Researcher: The target is an OmpR/PhoB-type domain-containing protein from an unclassified Leptolyngbya.

Target sequence: MARQARSETLMLEDLFLKSGRSTIVDYQTMKDCVGIDLREKRYLMRSVKRRLWNLHQICVSPVQDKGYYIHG

Starting minibinder: SATKEELEFVKKQKALFKEIDAAVKAANNGGYSIKDQDEVYDSAVLNTEDIIKKLKNLPHAGEFSGLIKEYEGYLANYKKKAKELKALQ

The predicted pose of the binder on its target:
């Protein structure tokens, strides 16, 4: 059964999946992907992090002034 | 006693918890802003709660009570730290 999610959430999820563990997805790359500076709309990352953890067992965390590190 | 499937699942949860703790350690050691540290701890709370819930739902959860108690200790610490970080903002 499909769950509804914002298109930005799904696009960012795919970006993180394609980037791979032990990499950083910088804020500019995220902005190029979804047209949003995630520092300005940080709440969008809550759903992205929840999906990455629940569906893919991927932990991500912010790296100051760079973006998000993908652990593992 | 715990099944082979349960033991493999617990092994996976231990590996996932190591990733949570690595993120917390990176936030503590890496010059993170208070806001970024808070985000790391909020995620650690949610993800550790998920692990504890899954362990408690195992058919033989009682065999893992020591591990569950250990993770509940980490969770309490993560919640306390998250609260302290929010107070600094």
């Amino acid at each position: 059964m499909a769950r509804q999610a914002r298109s930005e959430t799904l696009m960012l999820e795919d970006l993180f999946l394609k980037s791979g563990r032990s990499t950083i997805v910088d804020y500019q790359t995220m902005k190029d992907c979804v047209g949003i500076d995630l520092r300005e709309k940080r709440y969008l990352m809550r759903s992205v992090k929840r999906r990455l953890w629940n569906l893919h067992q991927i932990c991500v965390s912010p790296v100051q002034d760079k973006g998000y590190y993908i652990h593992g | 006693s715990a099944t082979k499937e349960e033991l493999e699942f617990v092994k996976k949860q231990k590996a996932l918890f190591k990733e949570i703790d690595a993120a917390v350690k990176a936030a503590n050691n890496g010059g993170y802003s208070i806001k970024d540290q808070d985000e790391v701890y909020d995620s650690a709370v949610l993800n550790t709660e998920d692990i504890i819930k899954k362990l408690k739902n195992l058919p033989h959860a009682g065999e893992f009570s020591g591990l569950i108690k250990e993770y509940e200790g980490y969770l309490a610490n993560y919640k306390k730290k998250a609260k302290e970080l929010k107070a600094l903002q």

Modeller: All structures and binding outcomes here are computed predictions, not measurements.

Researcher: Does Lys35→Arg/Asp36→Ala/Glu39→Tyr/Ile51→Glu make a better or a worse binder?

Modeller: A far worse one, by prediction, with no reliable pose. All four sit in the binder's second helix. Originally, Lys35 lies against target Arg42, Asp36 forms a salt bridge with that arginine, Glu39 pairs with target Arg42 and Lys49, and Ile51 rests on target Trp53. Removing acids from a positive patch and putting charge against an aromatic ring could both hurt. The starting design remains the current lead.

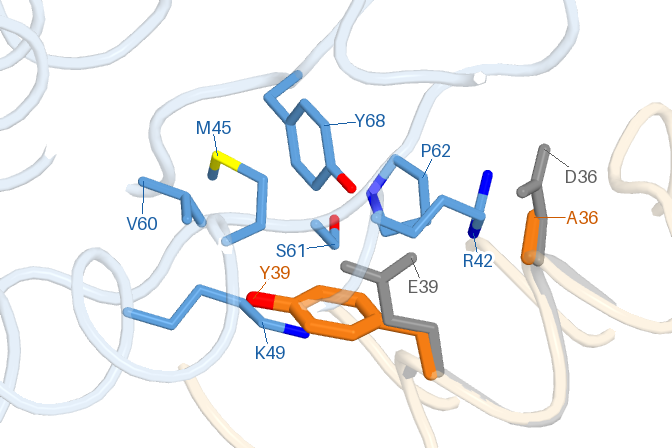
Glu39→Tyr and Asp36→Ala laid onto the earlier pose near target Arg42, Lys49 and Tyr68, with old side chains gray, new ones orange and target residues blue. In every panel, a dashed line is a polar contact in that particular model; the text goes by what most predictions agree on, which may be fewer bonds.

Researcher: What happens to binding with Glu19→Ser/Ile20→Val/Asp36→Phe/Ile51→Val?

Modeller: It is predicted to weaken sharply, and no convincing complex forms. Glu19, in the first helix, only grazes the target, but Ile20 and Ile51 both contact target Trp53. Valines offer that ring less surface, and phenylalanine cannot replace Asp36's salt bridge. Their effects can't be separated here.

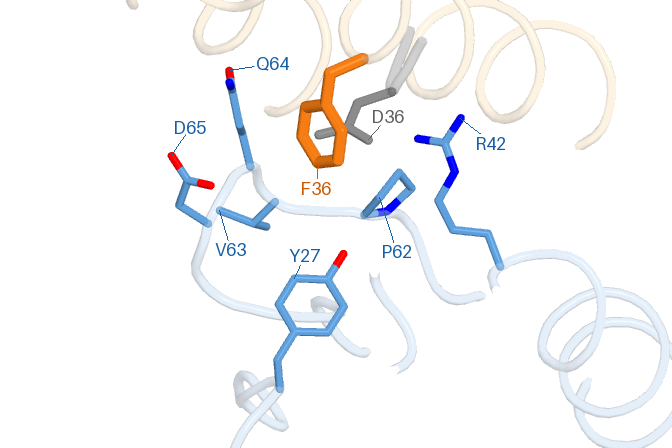
Asp36→Phe near target Arg42, Pro62 and Gln64.

Researcher: How does binding shift, if at all, with Glu19→Tyr/Lys35→Tyr/Glu39→Pro/Asp50→Ser?

Modeller: Far downward in the model, again without a dependable pose. Proline removes Glu39's charge and may distort the second helix. Further along that helix, serine replaces Asp50, which hydrogen-bonds to target Trp53. The two bulky tyrosines could also contribute.

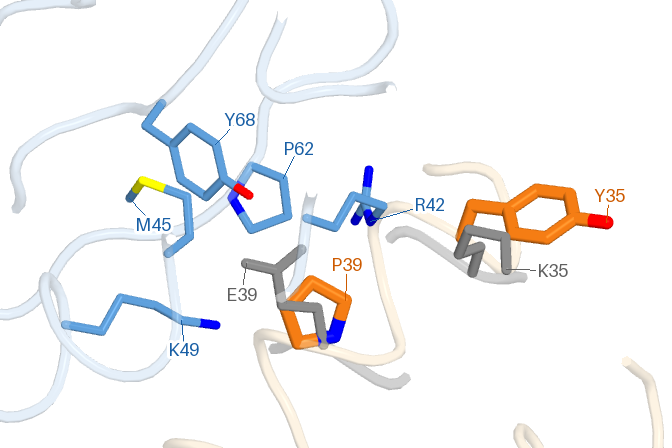
Glu39→Pro and Lys35→Tyr laid onto the earlier pose near target Arg42, Lys49 and Tyr68.

Researcher: Is the binder better or worse with Ile51→Met alone?

Modeller: Worse, as modelled. Methionine still touches target Trp53, and binder Lys12 gains contact with target Gln57, so the contacts don't explain the drop. Perhaps the stiffer, branched isoleucine fits the ring better.

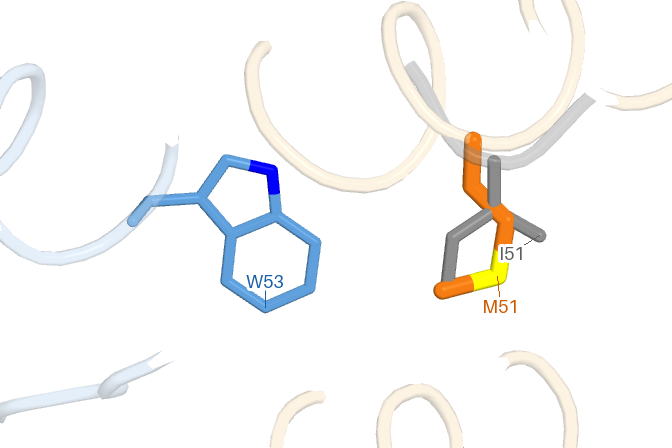
Ile51→Met beside target Trp53.

Researcher: What if we go with just Asp50→Ser?

Modeller: Predicted binding gets much weaker. Serine keeps a hydrogen bond to target Trp53 and also packs against it, but the binder moves. Its Asn47 reaches target Cys59 and Val60, while its Leu16 trades target Trp53 for His71. Binder loop residues Tyr32 and Ser33 lose their hydrogen bonds to target Pro62 and Gln64. Aspartate may therefore help set the position of the whole binder.

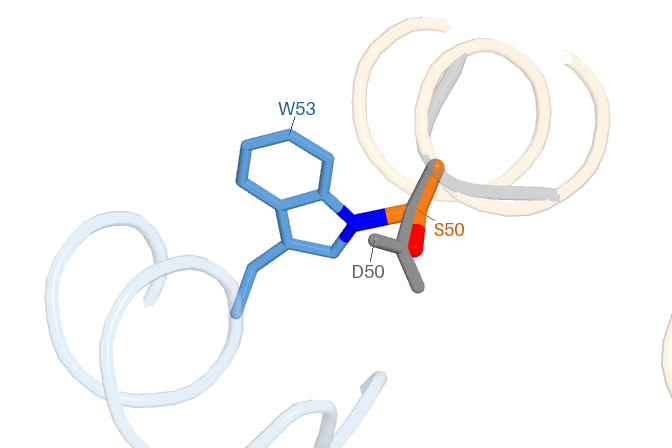
Asp50→Ser beside target Trp53, with the old binder laid onto the new pose.

Researcher: Which way does binding move with Glu39→Arg?

Modeller: Steeply down in the prediction, leaving no credible pose. Besides its salt bridges to target Arg42 and Lys49, Glu39 hydrogen-bonds to target Tyr68 and lies against target Pro62. Arginine probably brings repulsion where there was attraction. This substitution alone is enough to undo the modelled complex.

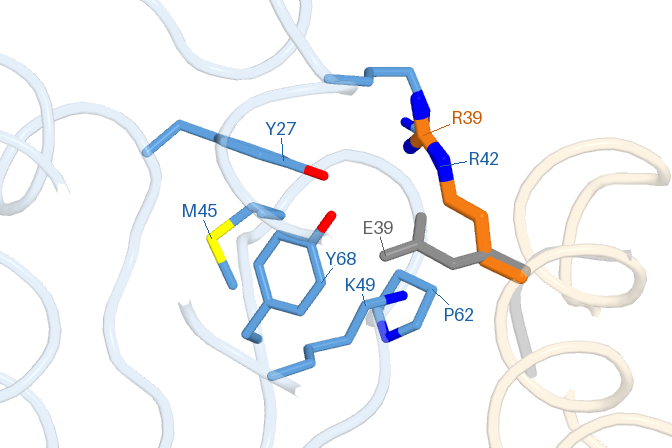
Glu39→Arg laid onto the earlier pose among target Arg42, Lys49, Pro62 and Tyr68.

Researcher: Does Leu16→Phe/Glu19→Tyr/Lys35→Ile/Glu39→Lys give a better or a worse binder?

Modeller: A much worse one is predicted, with no settled placement. Lysine reverses Glu39's charge just as arginine does, which may be sufficient. Leu16, in the first helix, normally fits against target Trp53 and Gln57, and phenylalanine might crowd them, but this trial can't establish that.

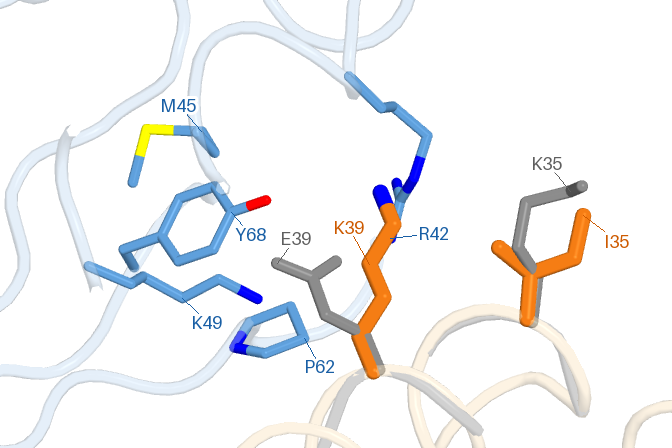
Glu39→Lys and Lys35→Ile laid onto the earlier pose near target Arg42 and Lys49.

Researcher: What does Asp36→Gln do to binding?

Modeller: It weakens in the model. Glutamine still touches target Arg42 and Pro62, but the salt bridge is gone and the pose moves. Binder Glu19 finds target Tyr69, while binder Leu16, Ser33 and Lys35 let go of target Trp53, Gln64 and Arg42, respectively. A longer, neutral side chain seems a poor fit here. The starting design is still the current lead.

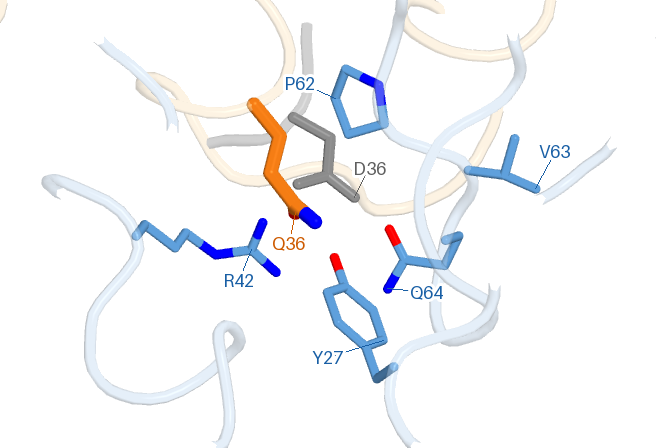
Asp36→Gln near target Arg42, Pro62 and Gln64.

Researcher: Is there any shift with Lys12→Ile?

Modeller: Predicted binding shifts upward, and this becomes the current lead. Lys12, in the first helix, only brushes target Gln57, and isoleucine makes no lasting target contact, so direct contact doesn't account for the gain. Shedding positive charge might help against a basic surface.

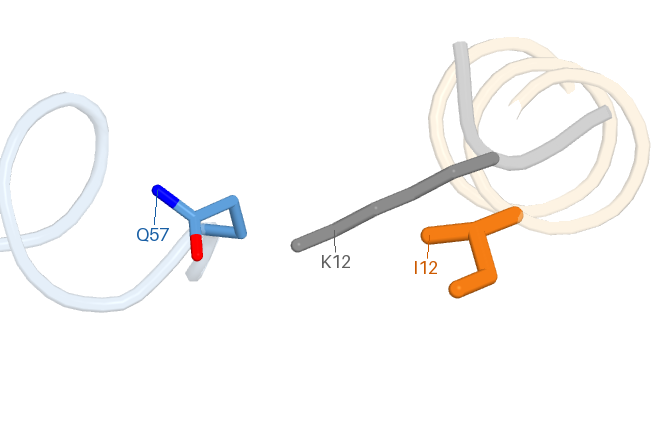
Lys12→Ile near target Gln57.

Researcher: Is Glu19→Asp/Tyr32→Phe/Asp36→Glu/Glu39→Gln better or worse than that?

Modeller: Far worse by prediction, with no trustworthy pose, so it is dropped. In the current lead, Glu19 forms a salt bridge with target Arg21, and Tyr32 hydrogen-bonds to the backbone of target Pro62. These conservative-looking substitutions change the reach of two acids, remove the tyrosine's hydroxyl and neutralize Glu39. That last change is a plausible cause, though it isn't isolated.

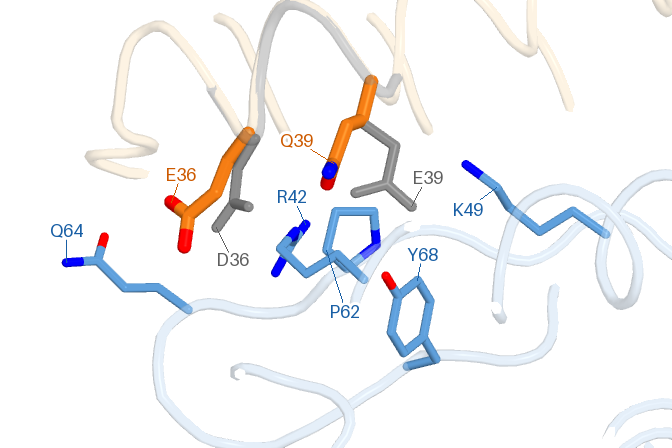
Glu39→Gln and Asp36→Glu laid onto the earlier pose near target Arg42, Lys49 and Tyr68.

Researcher: What happens with Ala22→Lys/Gly31→Asn/Leu46→Arg/Leu67→Tyr?

Modeller: Modelled binding falls a long way, and the pose becomes uncertain. Leu46, in the second helix, lies against target Arg50, where another arginine could be repelled. Gly31, in the loop, just skims target Gln64. Ala22 and Leu67, in the first and third helices, make no regular target contact, though changing them could disturb the fold.

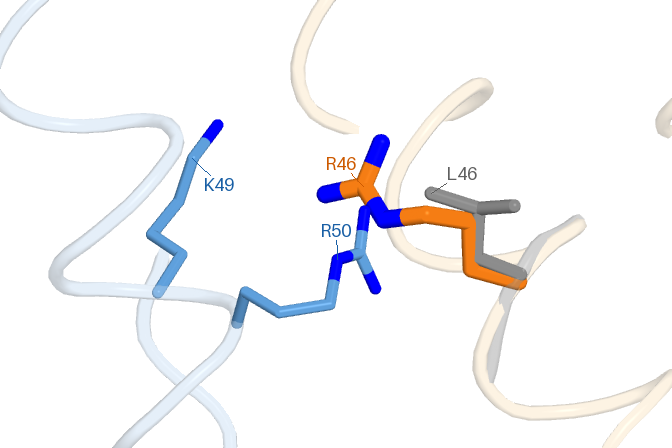
Leu46→Arg laid onto the earlier pose near target Lys49 and Arg50.

Researcher: How does binding shift with Gly30→Ser?

Modeller: Upward, according to the model, and the current lead now carries Ile12 and Ser30. The loop glycine scarcely touches target Gln64, and serine has no stable target contact, but nearby binder Tyr32 now packs against Gln64. Serine is less flexible than glycine and may steady the loop.

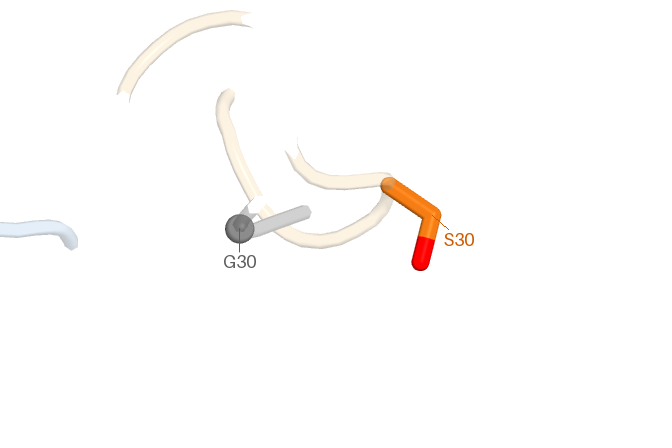
Gly30→Ser, with the old binder laid onto the new pose and no target residue close enough to draw.

Researcher: Do we get a better or a worse binder from Leu16→Ile/Glu19→Asn/Leu46→Gln/Asp50→Glu?

Modeller: A far worse one in the prediction, which can't place it with confidence. Leu16 and Asp50 both meet target Trp53, Glu19 touches target His71, and Leu46 leans on target Arg50. Altered branching and reach around the tryptophan could matter, but no single substitution can be blamed.

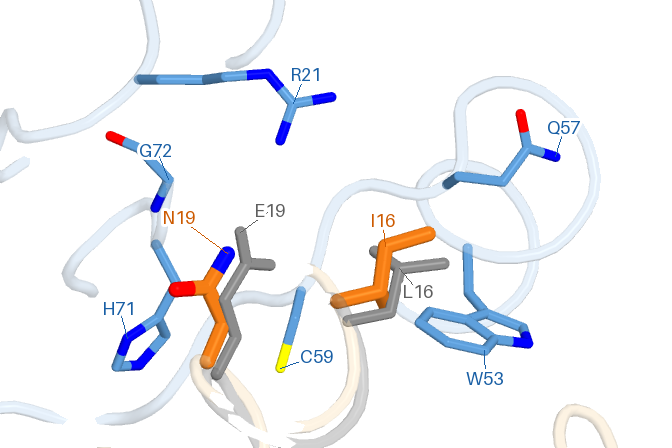
Glu19→Asn and Leu16→Ile near target Trp53, Gln57 and His71.

Researcher: What becomes of binding with Glu19→Arg?

Modeller: It is expected to weaken. The arginine leaves target His71 and hydrogen-bonds to the backbone of target Gln57, but it sits near target Arg21, where like charges probably repel. Binder Ala23 picks up His71, while binder Tyr32 and Lys35 lose their packing with target Gln64 and Arg42. We keep Glu19.

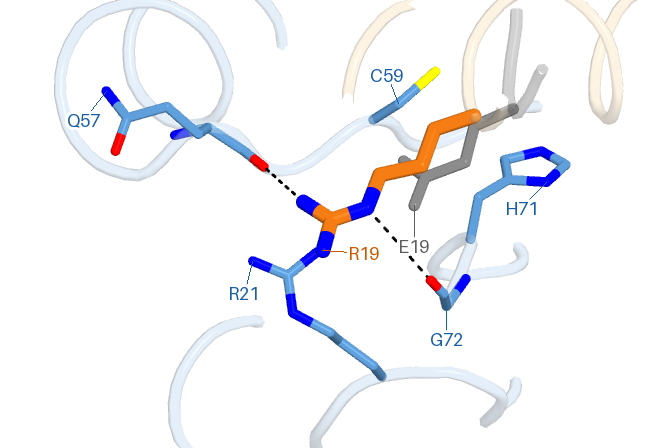
Glu19→Arg near target Arg21, Gln57 and His71.

Researcher: Does binding shift with Lys86→Glu?

Modeller: Not appreciably in the model, so the current lead stands. This position is in the third helix, and neither side chain stays in contact with the target. Extra negative charge away from the interface seems to offer little.

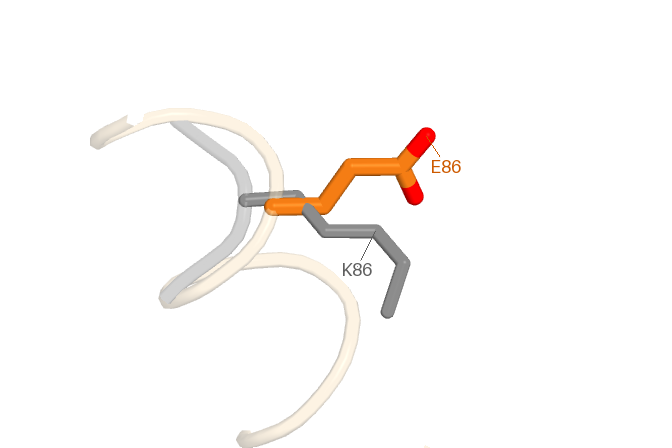
Lys86→Glu, with no target residue close enough to draw.

Researcher: Does Tyr32→Ser make the binder better or worse?

Modeller: Better, by prediction, and it is carried into the current lead. Tyrosine hydrogen-bonds to the backbone of target Pro62 and packs against target Gln64, whereas serine only glances off Gln64. Binder Ala23 gains contact with target His71, but the contacts give no clear reason for the improvement.

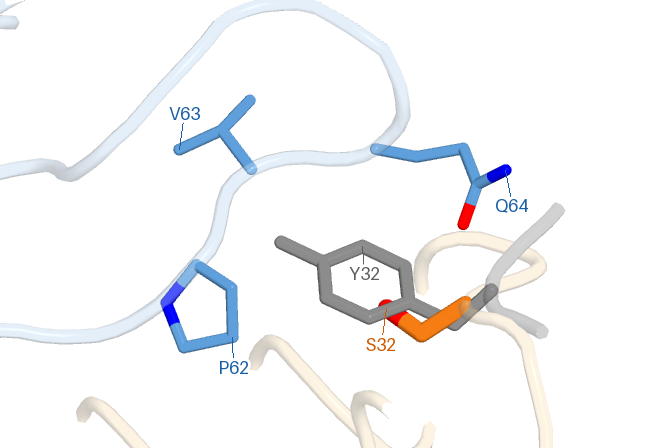
Tyr32→Ser near target Pro62, Val63 and Gln64.

Researcher: What happens if we go with Leu16→Val?

Modeller: Predicted binding gets much weaker, and no firm pose remains. Leucine spans target Trp53 and Gln57, and the shorter valine may fail to fill that space. The earlier variants containing phenylalanine or isoleucine here also fare badly, which is consistent with a need for leucine's particular shape.

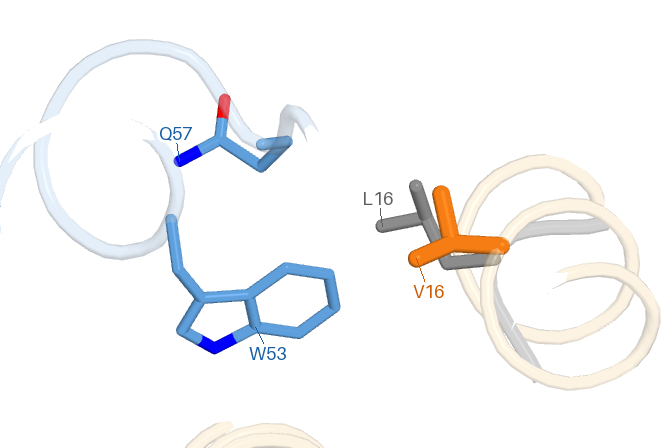
Leu16→Val near target Trp53 and Gln57.

Researcher: How does binding respond to Asn47→Pro?

Modeller: It shifts far downward in the model. Asn47, in the second helix, hydrogen-bonds to target Arg50 and touches target Trp53. Proline keeps the ring contact and adds target Cys59, but loses the hydrogen bond and probably strains the helix. Despite some new contacts elsewhere, binder Leu16, Glu19 and Ile20 part from target Gln57, Arg21 and Trp53, respectively. The current lead is unchanged.

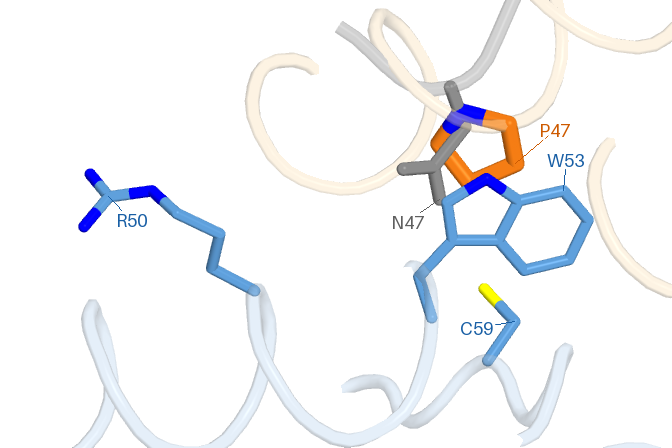
Asn47→Pro near target Arg50, Trp53 and Cys59.

Researcher: Is the binder better or worse with Ser32→Tyr/Lys35→Glu/Asp36→Thr/Leu46→His?

Modeller: Better, as predicted, and it becomes the current lead. The restored Tyr32 hydrogen-bonds to target Pro62's backbone and packs against target Val63 and Gln64. Glu35 forms a salt bridge with target Arg42, which the lysine hardly touched. Thr36 gives up aspartate's salt bridge but hydrogen-bonds to target Arg42 and Gln64. His46 keeps leucine's contact with target Arg50 and adds a hydrogen bond. Elsewhere, binder Glu19 exchanges target Arg21 for Cys59 and Gly72.

Moving the acid from position 36 to 35 may explain why losing Asp36 is tolerated here, though no substitution can take the credit alone.

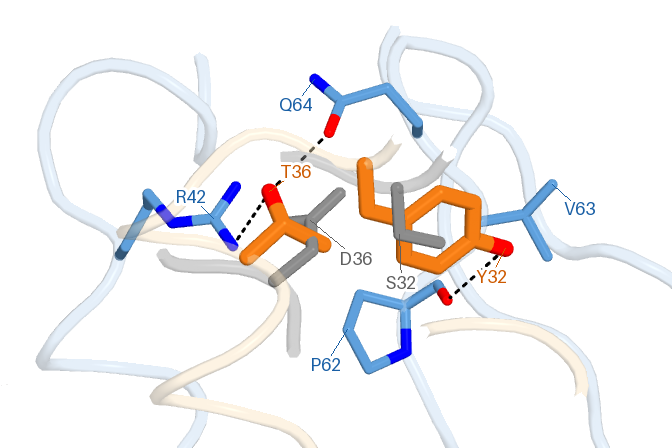
Asp36→Thr and Ser32→Tyr near target Arg42, Pro62, Val63 and Gln64.

Researcher: Which design comes out best overall?

Modeller: That last one, which has a confidently modelled interface and is predicted to bind far better than the start. It carries Lys12→Ile/Gly30→Ser/Lys35→Glu/Asp36→Thr/Leu46→His.

Final sequence: SATKEELEFVKIQKALFKEIDAAVKAANNSGYSIETQDEVYDSAVHNTEDIIKKLKNLPHAGEFSGLIKEYEGYLANYKKKAKELKALQ

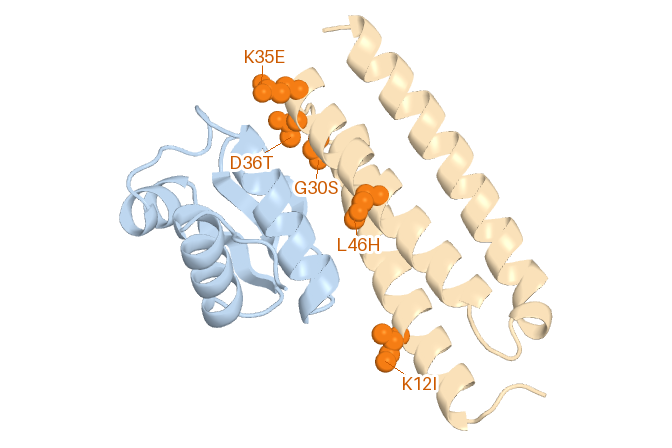
The final complex, with the target pale blue, the binder pale orange and side chains that differ from the start as orange spheres.

Researcher: What does this target want from a binder?

Modeller: The predictions favor acidic and polar partners for its basic patch. Binder Glu39 pairs with target Arg42 and Lys49, and every variant replacing it loses its pose. A second acid near Arg42 also appears useful, either Asp36 or Glu35 accompanied by Thr36. Binder Ser43 and His46 supply hydrogen bonds to target Lys49 and Arg50.

Around target Trp53, they favor well-fitted hydrophobic side chains, namely binder Leu16, Ile20 and Ile51, alongside Asn47 and the hydrogen-bonding Asp50. Binder Val40, Tyr32 and Ser33 cover the target's Pro62 to Gln64 stretch, although the tyrosine's value seems to depend on its neighbors. Ile12 and Ser30 are favored without steady target contacts.

They argue against positive charge at binder positions 19 and 39, proline within the second helix, and smaller side chains at positions 16 and 50, even where the local contact survives, as it does with Ser50.